# Exploring a minibinder against dTDP-4-dehydrorhamnose 3,5-epimerase

The starting design is a 68-residue minibinder whose three helices lie against dTDP-4-dehydrorhamnose 3,5-epimerase from Eubacteriales.

Target: MFRVKGLEVEGCYLITPTVVMDSTCDLIKIFSESQFNIYGLSTEFKEEYYAIAKPGTVRGMHFQFPPEGHDKLITCIVGEIEDVVIDLRKESKTFGKFTMVNLNEENKNLIYVPSGCAHGYYIKGNKEALIYYKVTKPFIRRLRGGVHWNSLGIPWSFDYNKVLVENEDTTWQKFEDFTSPF

Starting binder: GGEDDEAYEAESQALFSKLPIPTAKAIIQYYKKYLEKNAGRGSSVAEPVARNAAQYRYAKKVLKKKLQ

Structure prediction before any mutation:
């Protein structure tokens, strides 16, 4: 069973799984085709992967060019992240809006990210985060675009003088200068 | 090395040849602005900018071919 809550970006959802516990095991269901169908979420995931990400880093804000854009289901199995989604869909009621949620091992929440959004995160705390993904179309790096993480006044919790950023993620246009392909 | 570069090139050409014209145009517009913004930046970003410049070149090649 999942609790599903709409977020500031249209079609973006915070998903809270039910934890089934006994004396030896905690079972956390991260996907159920039948339940996702009830909530009108995609069940057509074509690829899965996980990332082991270093603390103190920000990554993003990434998208995949249409028609290869994809929906994502994302959770943080170990550690803690600030997860941010920006709506790039020009015809959306929430175009240019963002949502920010904490995903961590304690809350076990997942975020559902619709196609046509940019996605990024900051790895909080002092340990690596294990971040798990299901996507509705394969990741294709050659079709990756980006929006600069320091856009839209996104209220990241990090010290801007200390945060680590992979070099490519310093090169993206800010949303304010961005022409969306969606 | 060289074999990795050849495989990457072949995969890129195959991928971009399948793109619809509107997608190729969007990629060209996006990376044209991207390359202008990053002009004159230091060596720390030279590699990712060069990689993205390749995407721009592939998209332009595909668009030219599809519009002939």
């Amino acid at each position: 069973m999942f609790r599903v809550k709409g977020l500031e970006v249209e079609g973006c959802y915070l998903i809270t799984p039910t934890v089934v516990m006994d004396s030896t095991c905690d079972l956390i269901k991260i996907f159920s085709e039948s339940q996702f169908n009830i909530y009108g979420l995609s069940t057509e995931f074509k690829e899965e992967y996980y990332a082991i990400a270093k603390p103190g880093t920000v990554r993003g804000m990434h998208f995949q060019f249409p028609p290869e854009g994809h929906d994502k289901l994302i959770t943080c199995i170990v550690g803690e992240i600030e997860d941010v989604v920006i709506d790039l869909r020009k015809e959306s009621k929430t175009f240019g809006k963002f949502t920010m949620v904490n995903l961590n091992e304690e809350n076990k929440n997942l975020i559902y990210v619709p196609s046509g959004c940019a996605h990024g995160y900051y790895i909080k705390g002092n340990k690596e985060a294990l971040i798990y993904y299901k996507v509705t179309k394969p990741f294709i790096r050659r079709l990756r675009g980006g929006v600069h993480w320091n856009s839209l006044g996104i209220p990241w919790s990090f010290d801007y003088n200390k945060v680590l950023v992979e070099n490519e993620d310093t090169t993206w246009q800010k949303f304010e200068d961005f022409t969306s392909p969606f | 090395g060289g074999e990795d570069d050849e495989a990457y090139e072949a995969e890129s050409q195959a991928l971009f040849s399948k793109l619809p014209i509107p997608t190729a145009k969007a990629i060209i517009q996006y990376y044209k602005k991207y390359l202008e913004k990053n002009a004159g930046r230091g060596s720390s970003v030279a590699e990712p900018v060069a990689r993205n410049a390749a995407q721009y070149r592939y998209a332009k090649k595909v668009l030219k071919k599809k519009l002939q």

The binder's first helix meets target Arg142 and Leu143. Its second sets Tyr30 among target Phe63, Phe65 and Phe178, then runs alongside target Thr171, Trp172 and Gln173. The following loop reaches target Asn167, and the third helix faces target Arg141, Arg142 and Glu168.

Every structure here, and every gain, loss or tie, is computed rather than measured.

## 1. What does Phe16→Leu/Arg51→Leu do to the binder?

Prediction: The design ranks far lower than the start, which remains the running best.

Binder Phe16, in helix 1, originally grazes target Arg142 and Leu143. Binder Arg51, in helix 3, forms a salt bridge with target Glu168 while sitting near the like charge of Arg141. The variant cannot be placed reliably, so its contacts are unknown and neither substitution can be singled out.

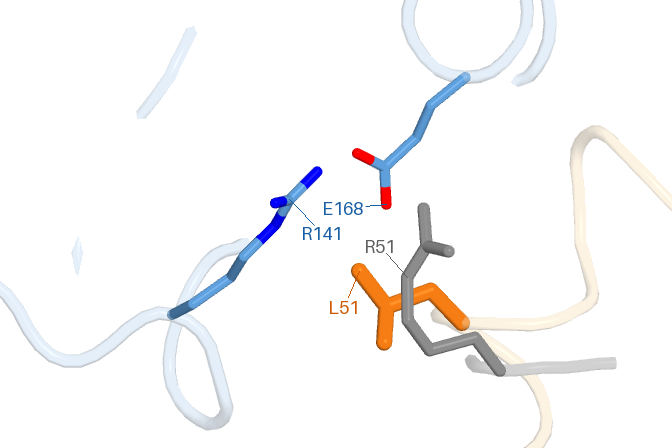
Arg51→Leu is overlaid on the earlier pose near target Arg141 and Glu168, with the old side chain gray, the new one orange and target residues blue. Only one of the repeated predictions is pictured each time, with dashes for its possible hydrogen bonds; the text counts only contacts that most of the models share.

## 2. How does Leu19→Gly/Ile27→Met fare?

Prediction: Binding is expected to be much weaker, and the start is kept.

Binder Leu19, in the first loop, rests against target Leu143, and binder Ile27, in helix 2, against target Phe65. Glycine removes a hydrophobic side chain and may loosen the loop, while methionine is longer and more flexible than isoleucine. Either could disturb the fit, but the variant's position is too uncertain to tell.

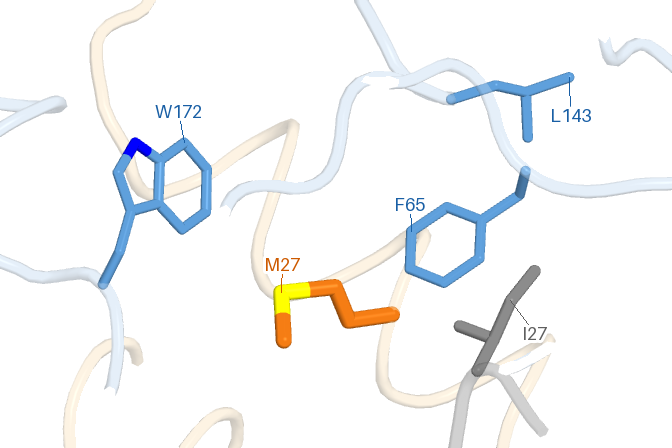
Ile27→Met is shown with target Phe65, Leu143 and Trp172.

## 3. What comes of Ala24→Leu/Gln55→Met?

Prediction: This design ranks far higher and becomes the running best, carrying both substitutions forward.

Binder Leu24, in helix 2, makes no lasting target contact, just like the alanine. In helix 3, Met55 leans on target Arg142 as glutamine did, and its nonpolar chain may better suit the arginine's hydrocarbon stem.

Elsewhere, binder Leu15 shifts from target Ile140 and Leu143 to Pro67 and Glu68, and binder Lys18 replaces Pro20 against target Pro67. The larger Leu24 might alter how the helices settle, though the substitutions' effects cannot be separated.

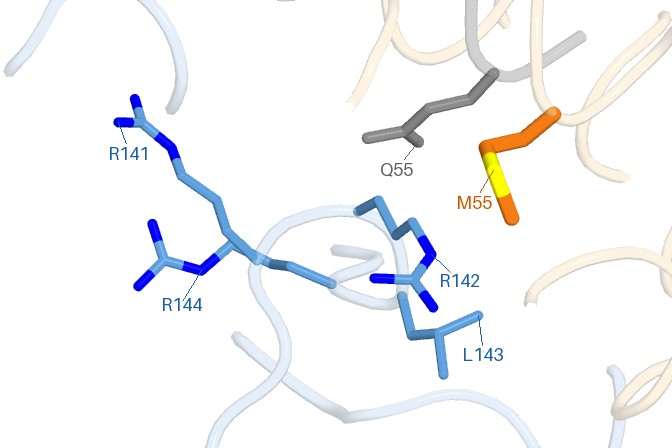
Gln55→Met appears beside target Arg141, Arg142, Leu143 and Arg144.

## 4. Where does Tyr8→Asp/Tyr34→His rank?

Prediction: It ranks about level with the running best and is not adopted.

Binder Asp8, in helix 1, retains the contact with target Arg142 and adds a salt bridge, for no evident net gain. In helix 2, His34 reproduces tyrosine's hydrogen bond to target Thr171 and its fit against Thr171 and Trp172, suggesting that a smaller polar ring suffices.

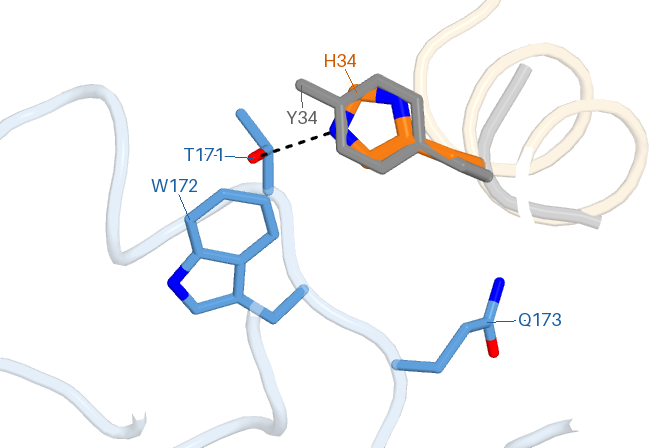
Tyr34→His is drawn with target Thr171, Trp172 and Gln173.

## 5. What is the effect of Lys37→Leu/Asn52→Arg?

Prediction: The pair is expected to be neutral, so the running best stands.

Binder Lys37, in helix 2, lies along target Thr171, Trp172 and Gln173, whereas leucine reaches only Gln173. In helix 3, Asn52 hardly meets target Arg144, but arginine hydrogen-bonds to its backbone, forms a salt bridge with target Glu168 and contacts Trp172. Gains and losses may cancel.

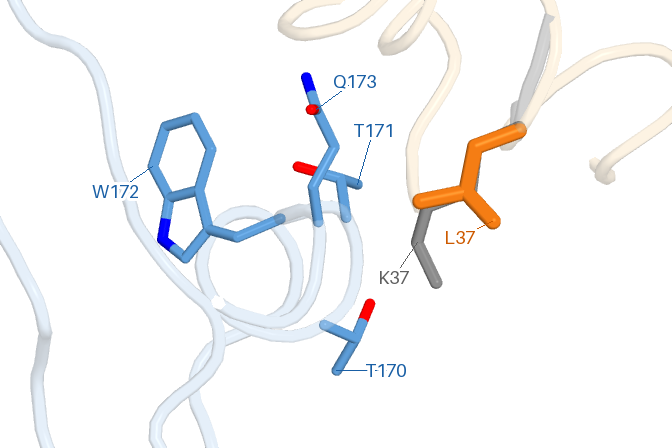
Lys37→Leu is shown alongside target Thr170 through Gln173.

## 6. How does Tyr8→Phe/Lys33→Arg compare?

Prediction: Computed binding is about the same, and neither substitution is kept.

Binder Phe8 meets target Arg142 without needing tyrosine's hydroxyl. In helix 2, Arg33 preserves lysine's hydrogen bonds to target Gln173, Thr179 and the backbone of Asp177. Both side chains are long, positive donors, which plausibly makes them interchangeable here.

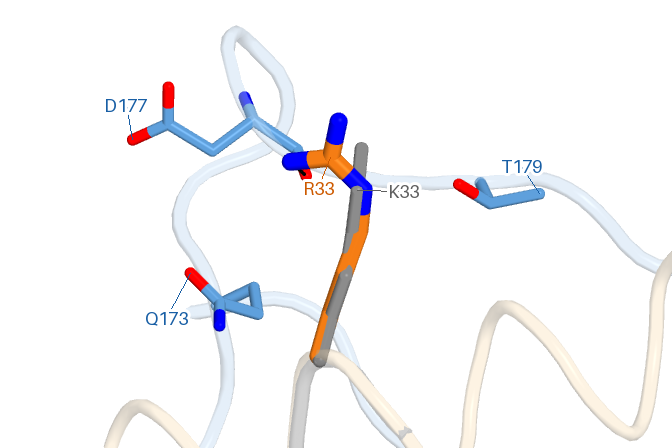
Lys33→Arg appears with target Gln173, Asp177 and Thr179.

## 7. What happens with Tyr30→Phe/Arg51→Val?

Prediction: The design is comparable by the score, leaving the running best in place.

Binder Phe30 loses the hydrogen bond to the backbone of target Gly146 but stays among Phe63, Phe65 and Phe178 and adds Trp172. The ring seems to matter more than the hydroxyl. Binder Val51 still touches target Arg142 while giving up both the attraction to Glu168 and the repulsion from Arg141, perhaps an even trade.

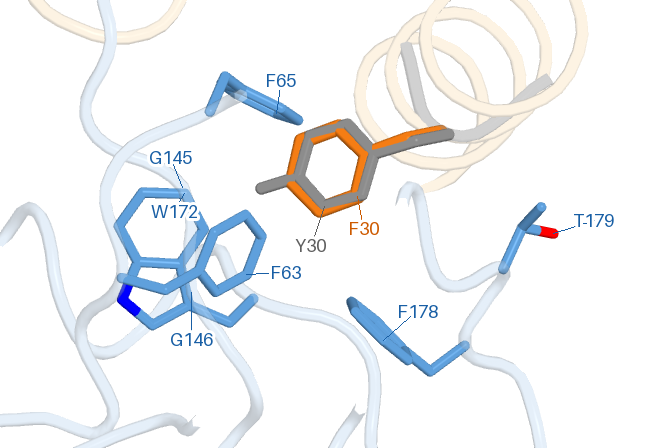
Tyr30→Phe is drawn with target residues including Phe63, Phe65, Gly146, Trp172 and Phe178.

## 8. What does Ala7→Glu/Pro22→Glu do?

Prediction: The ranking is essentially unchanged, and the pair is set aside.

Binder positions 7 and 22, in helices 1 and 2, have no persistent contact with the target before or after. The new negative charges apparently find no partner there.

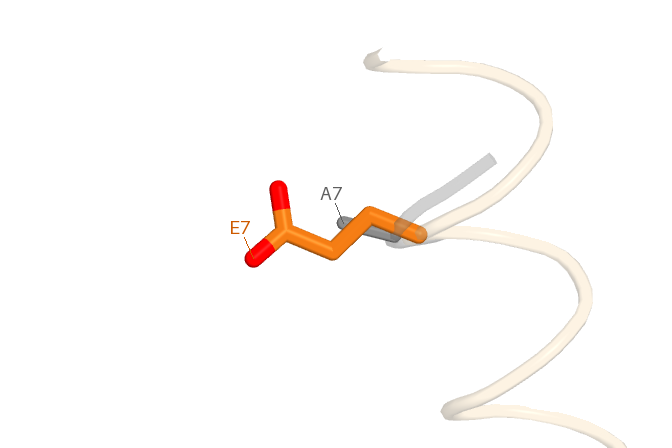
Ala7→Glu is shown with no target residue close enough to draw.

## 9. How does Ala26→Ile/Tyr31→Ile turn out?

Prediction: The pair is expected to be deleterious and is dropped.

Both positions lie in binder helix 2. Ile26 rests against target Thr179 and Pro181, which alanine only brushes, while Ile31 largely loses tyrosine's contact with target Phe65. Binder Gln29 and Lys33 also let go of target Thr179, and Lys33 loses its backbone hydrogen bond to target Gln173. Extra bulk at 26 or a poorer fit at 31 could be displacing the helix.

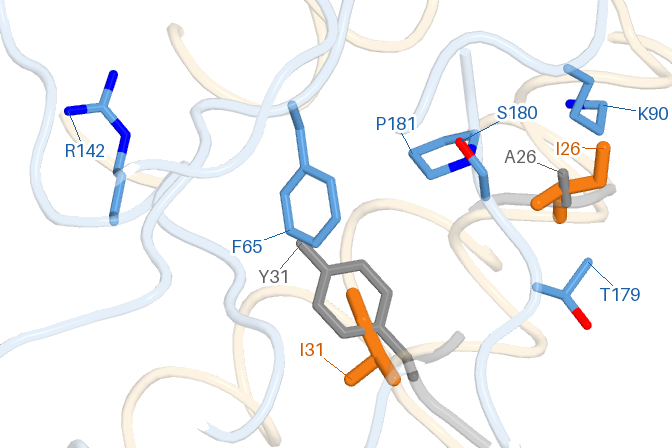
Ala26→Ile/Tyr31→Ile appears with target residues including Phe65, Thr179 and Pro181.

## 10. Where does Phe16→Ala/Lys33→Ser land?

Prediction: It is far inferior by the score, and the running best holds.

Binder Ala16 loses phenylalanine's contact with target Leu143. Binder Ser33 hydrogen-bonds to target Gln173 but no longer reaches Asp177 or Thr179. Helix 1 also rearranges its contacts: Leu15 returns to target Arg142 and Leu143, and binder Ser12 loses its hydrogen bond to that arginine. Shortening either side chain could account for the drop.

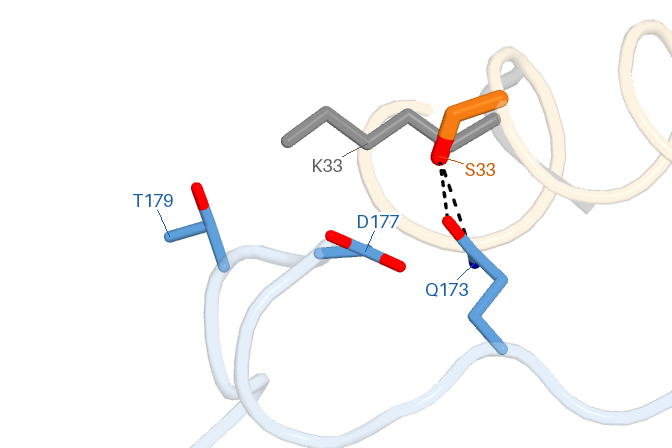
Lys33→Ser is shown with target Gln173, Asp177 and Thr179.

## 11. What follows from Glu11→Asp/Val45→Thr?

Prediction: Modelled binding is similar, so nothing is carried forward.

In binder helix 1, the shorter Asp11 gives up the salt bridge to target Arg142, which therefore looks dispensable. In the second loop, Thr45 has much the same branched shape as valine and keeps its contacts with target Asn167 and Thr171.

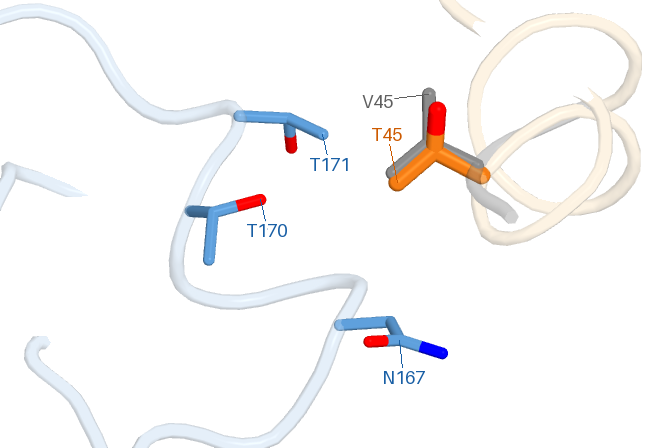
Val45→Thr is drawn beside target Asn167, Thr170 and Thr171.

## 12. How does Tyr31→Leu/Arg51→Val perform?

Prediction: It roughly ties with the running best, which stays.

Binder Leu31 maintains the contact with target Phe65 that isoleucine mostly loses in design 9. Leucine's branching may fit better, although the accompanying substitutions differ. Binder Val51 again leaves target Arg141 and Glu168 while remaining against Arg142.

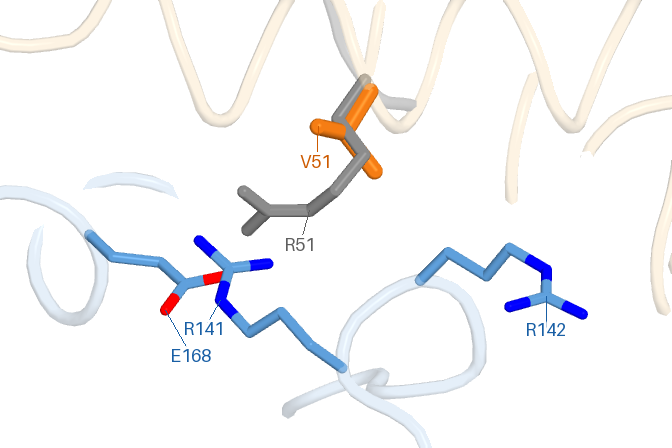
Arg51→Val appears with target Arg141, Arg142 and Glu168.

## 13. What about Tyr8→Glu/Pro48→Lys?

Prediction: The combination is expected to be neutral and is not retained.

Binder Glu8 still lies against target Arg142. In helix 3, Lys48 keeps proline's contact with target Glu168 and gains a salt bridge to Glu166, but approaches the positive Arg141. Binder Arg51 loses its bridge to target Glu168, and binder Ser44 its hydrogen bond to target Asn167. On this mixed-charge surface, the effects may offset each other.

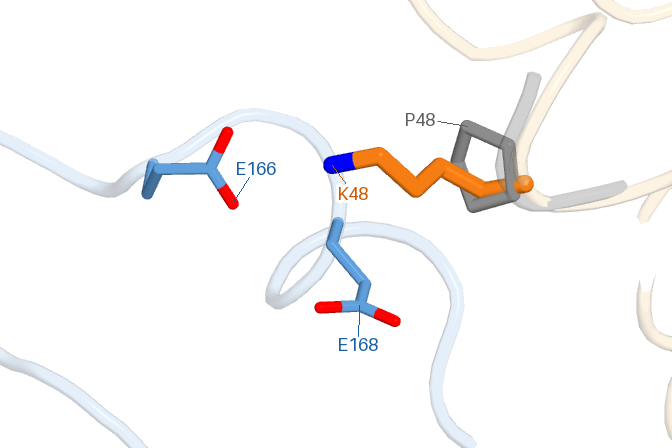
Pro48→Lys is shown near target Glu166 and Glu168.

## 14. What is the result of Tyr8→Ala/Ser44→Glu?

Prediction: Computed binding is stronger, and both substitutions enter the new running best.

Binder Ala8 only skims target Arg142. In the second loop, Glu44 keeps serine's backbone hydrogen bond to target Asn167 and now also rests against that residue. Since other replacements of Tyr8 occur in neutral designs, the longer Glu44 is a tempting explanation, but neither substitution is tested alone.

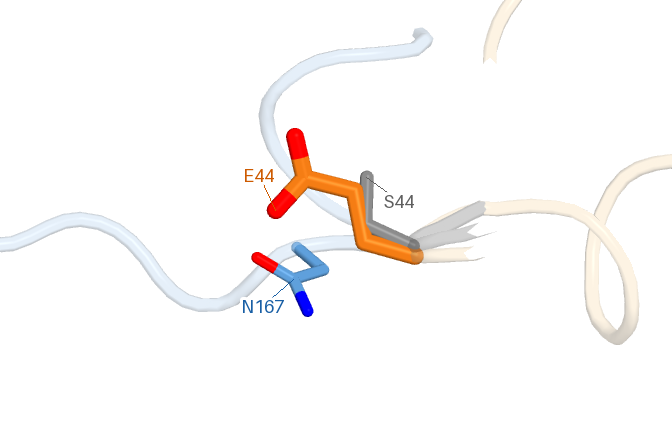
Ser44→Glu is drawn with target Asn167.

## 15. How does Glu3→Asp/Gln29→Glu fare?

Prediction: It ranks alongside the new running best without replacing it.

Binder position 3, early in helix 1, has no stable target contact with either acid. In helix 2, Glu29 meets target Thr179 as glutamine does, suggesting that this contact depends little on charge.

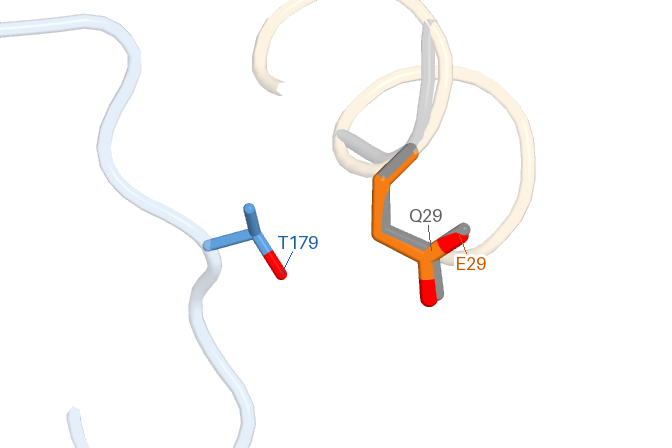
Gln29→Glu appears next to target Thr179.

## 16. What comes of Asp5→Thr/Ile27→Thr?

Prediction: Little changes in modelled binding, and the pair is left behind.

Binder position 5, in helix 1, stays off the interface. The smaller Thr27 keeps isoleucine's contact with target Phe65 but loses Pro181, while binder Lys18 regains target Pro67. Threonine branches like isoleucine, which may preserve enough of the fit.

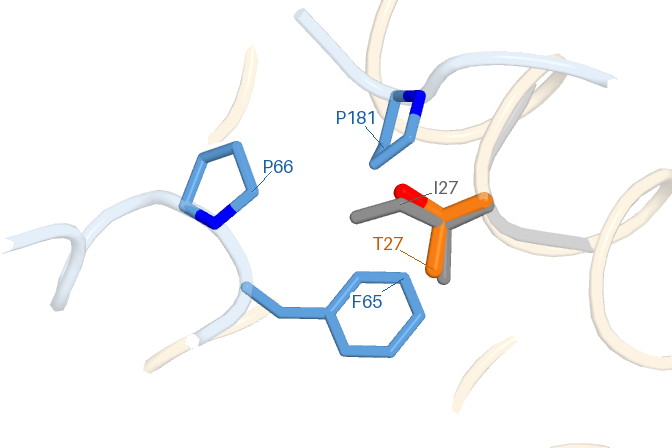
Ile27→Thr is shown with target Phe65, Pro66 and Pro181.

## 17. Where does Lys33→Thr/Val45→Asn rank?

Prediction: It ranks lower, so the running best is unchanged.

Binder Thr33 touches target Gln173 but lacks lysine's hydrogen bonds to Gln173, Asp177 and Thr179. The more polar binder Asn45 makes only glancing contact with target Asn167 and Thr171, where valine sits closely. The result echoes design 10, which also shortens position 33, though both losses may contribute.

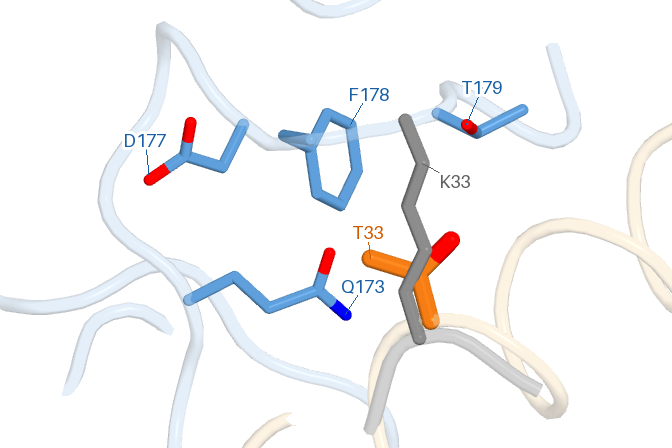
Lys33→Thr is drawn with target Gln173, Asp177, Phe178 and Thr179.

## 18. What happens with Gly2→Pro/Glu3→Asp?

Prediction: The design is about equal by the score and is not adopted.

Both positions sit at the binder's N-terminal tip and form no lasting target contacts, old or new. A stiffer backbone and a shorter acid there probably leave the interface alone.

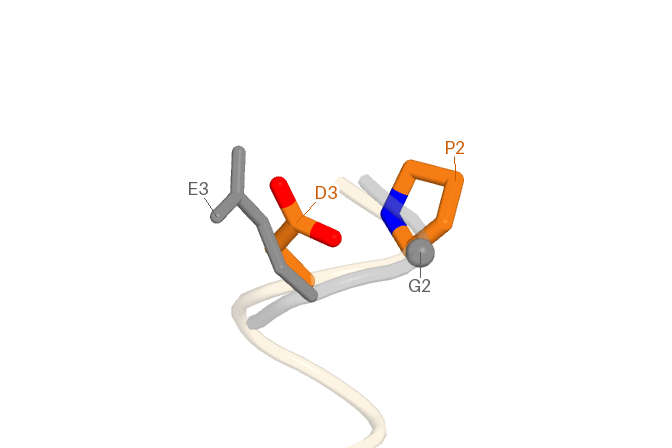
Gly2→Pro/Glu3→Asp is shown with no target residue near enough to draw.

## What does this target want from a binder?

The overall best is design 14, carrying Tyr8→Ala/Ala24→Leu/Ser44→Glu/Gln55→Met. Its predicted binding is much stronger than the start's, and its interface is modelled with confidence.

Final binder: GGEDDEAAEAESQALFSKLPIPTLKAIIQYYKKYLEKNAGRGSEVAEPVARNAAMYRYAKKVLKKKLQ

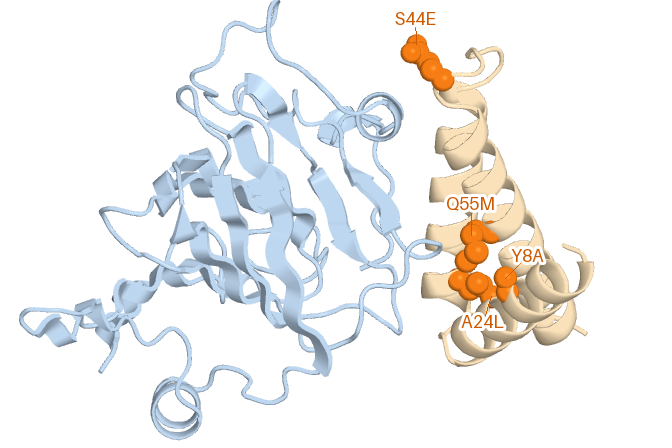
The final complex shows the target in pale blue and the binder in pale orange, with side chains that differ from the start as orange spheres.

Because substitutions come in pairs, lessons about single positions are inferences. The predictions favor an interface built around binder helix 2. Position 30 suits an aromatic ring among target Phe63, Phe65 and Phe178, supported by binder Ile or Thr at 27 and Tyr or Leu at 31. Position 33 suits a long donor, Lys or Arg, that reaches target Asp177 and Thr179. Position 34 suits a hydrogen-bonding ring beside target Thr171 and Trp172.

Around that core, the predictions favor binder Leu24 together with Met55, the latter against target Arg142, and binder Ala8 together with Glu44, the latter against target Asn167. They also favor keeping binder Phe16, Leu19 and a compact Val or Thr at 45.

The changes to avoid are those found in lower-ranking pairs: a smaller residue at 16, a short one at 33, Gly19 with Met27, and Ile26 with Ile31. Designs that add salt bridges at 8, 48 or 52 show no net gain, so the predictions appear to favor close fit and hydrogen-bonding reach over extra charge pairs.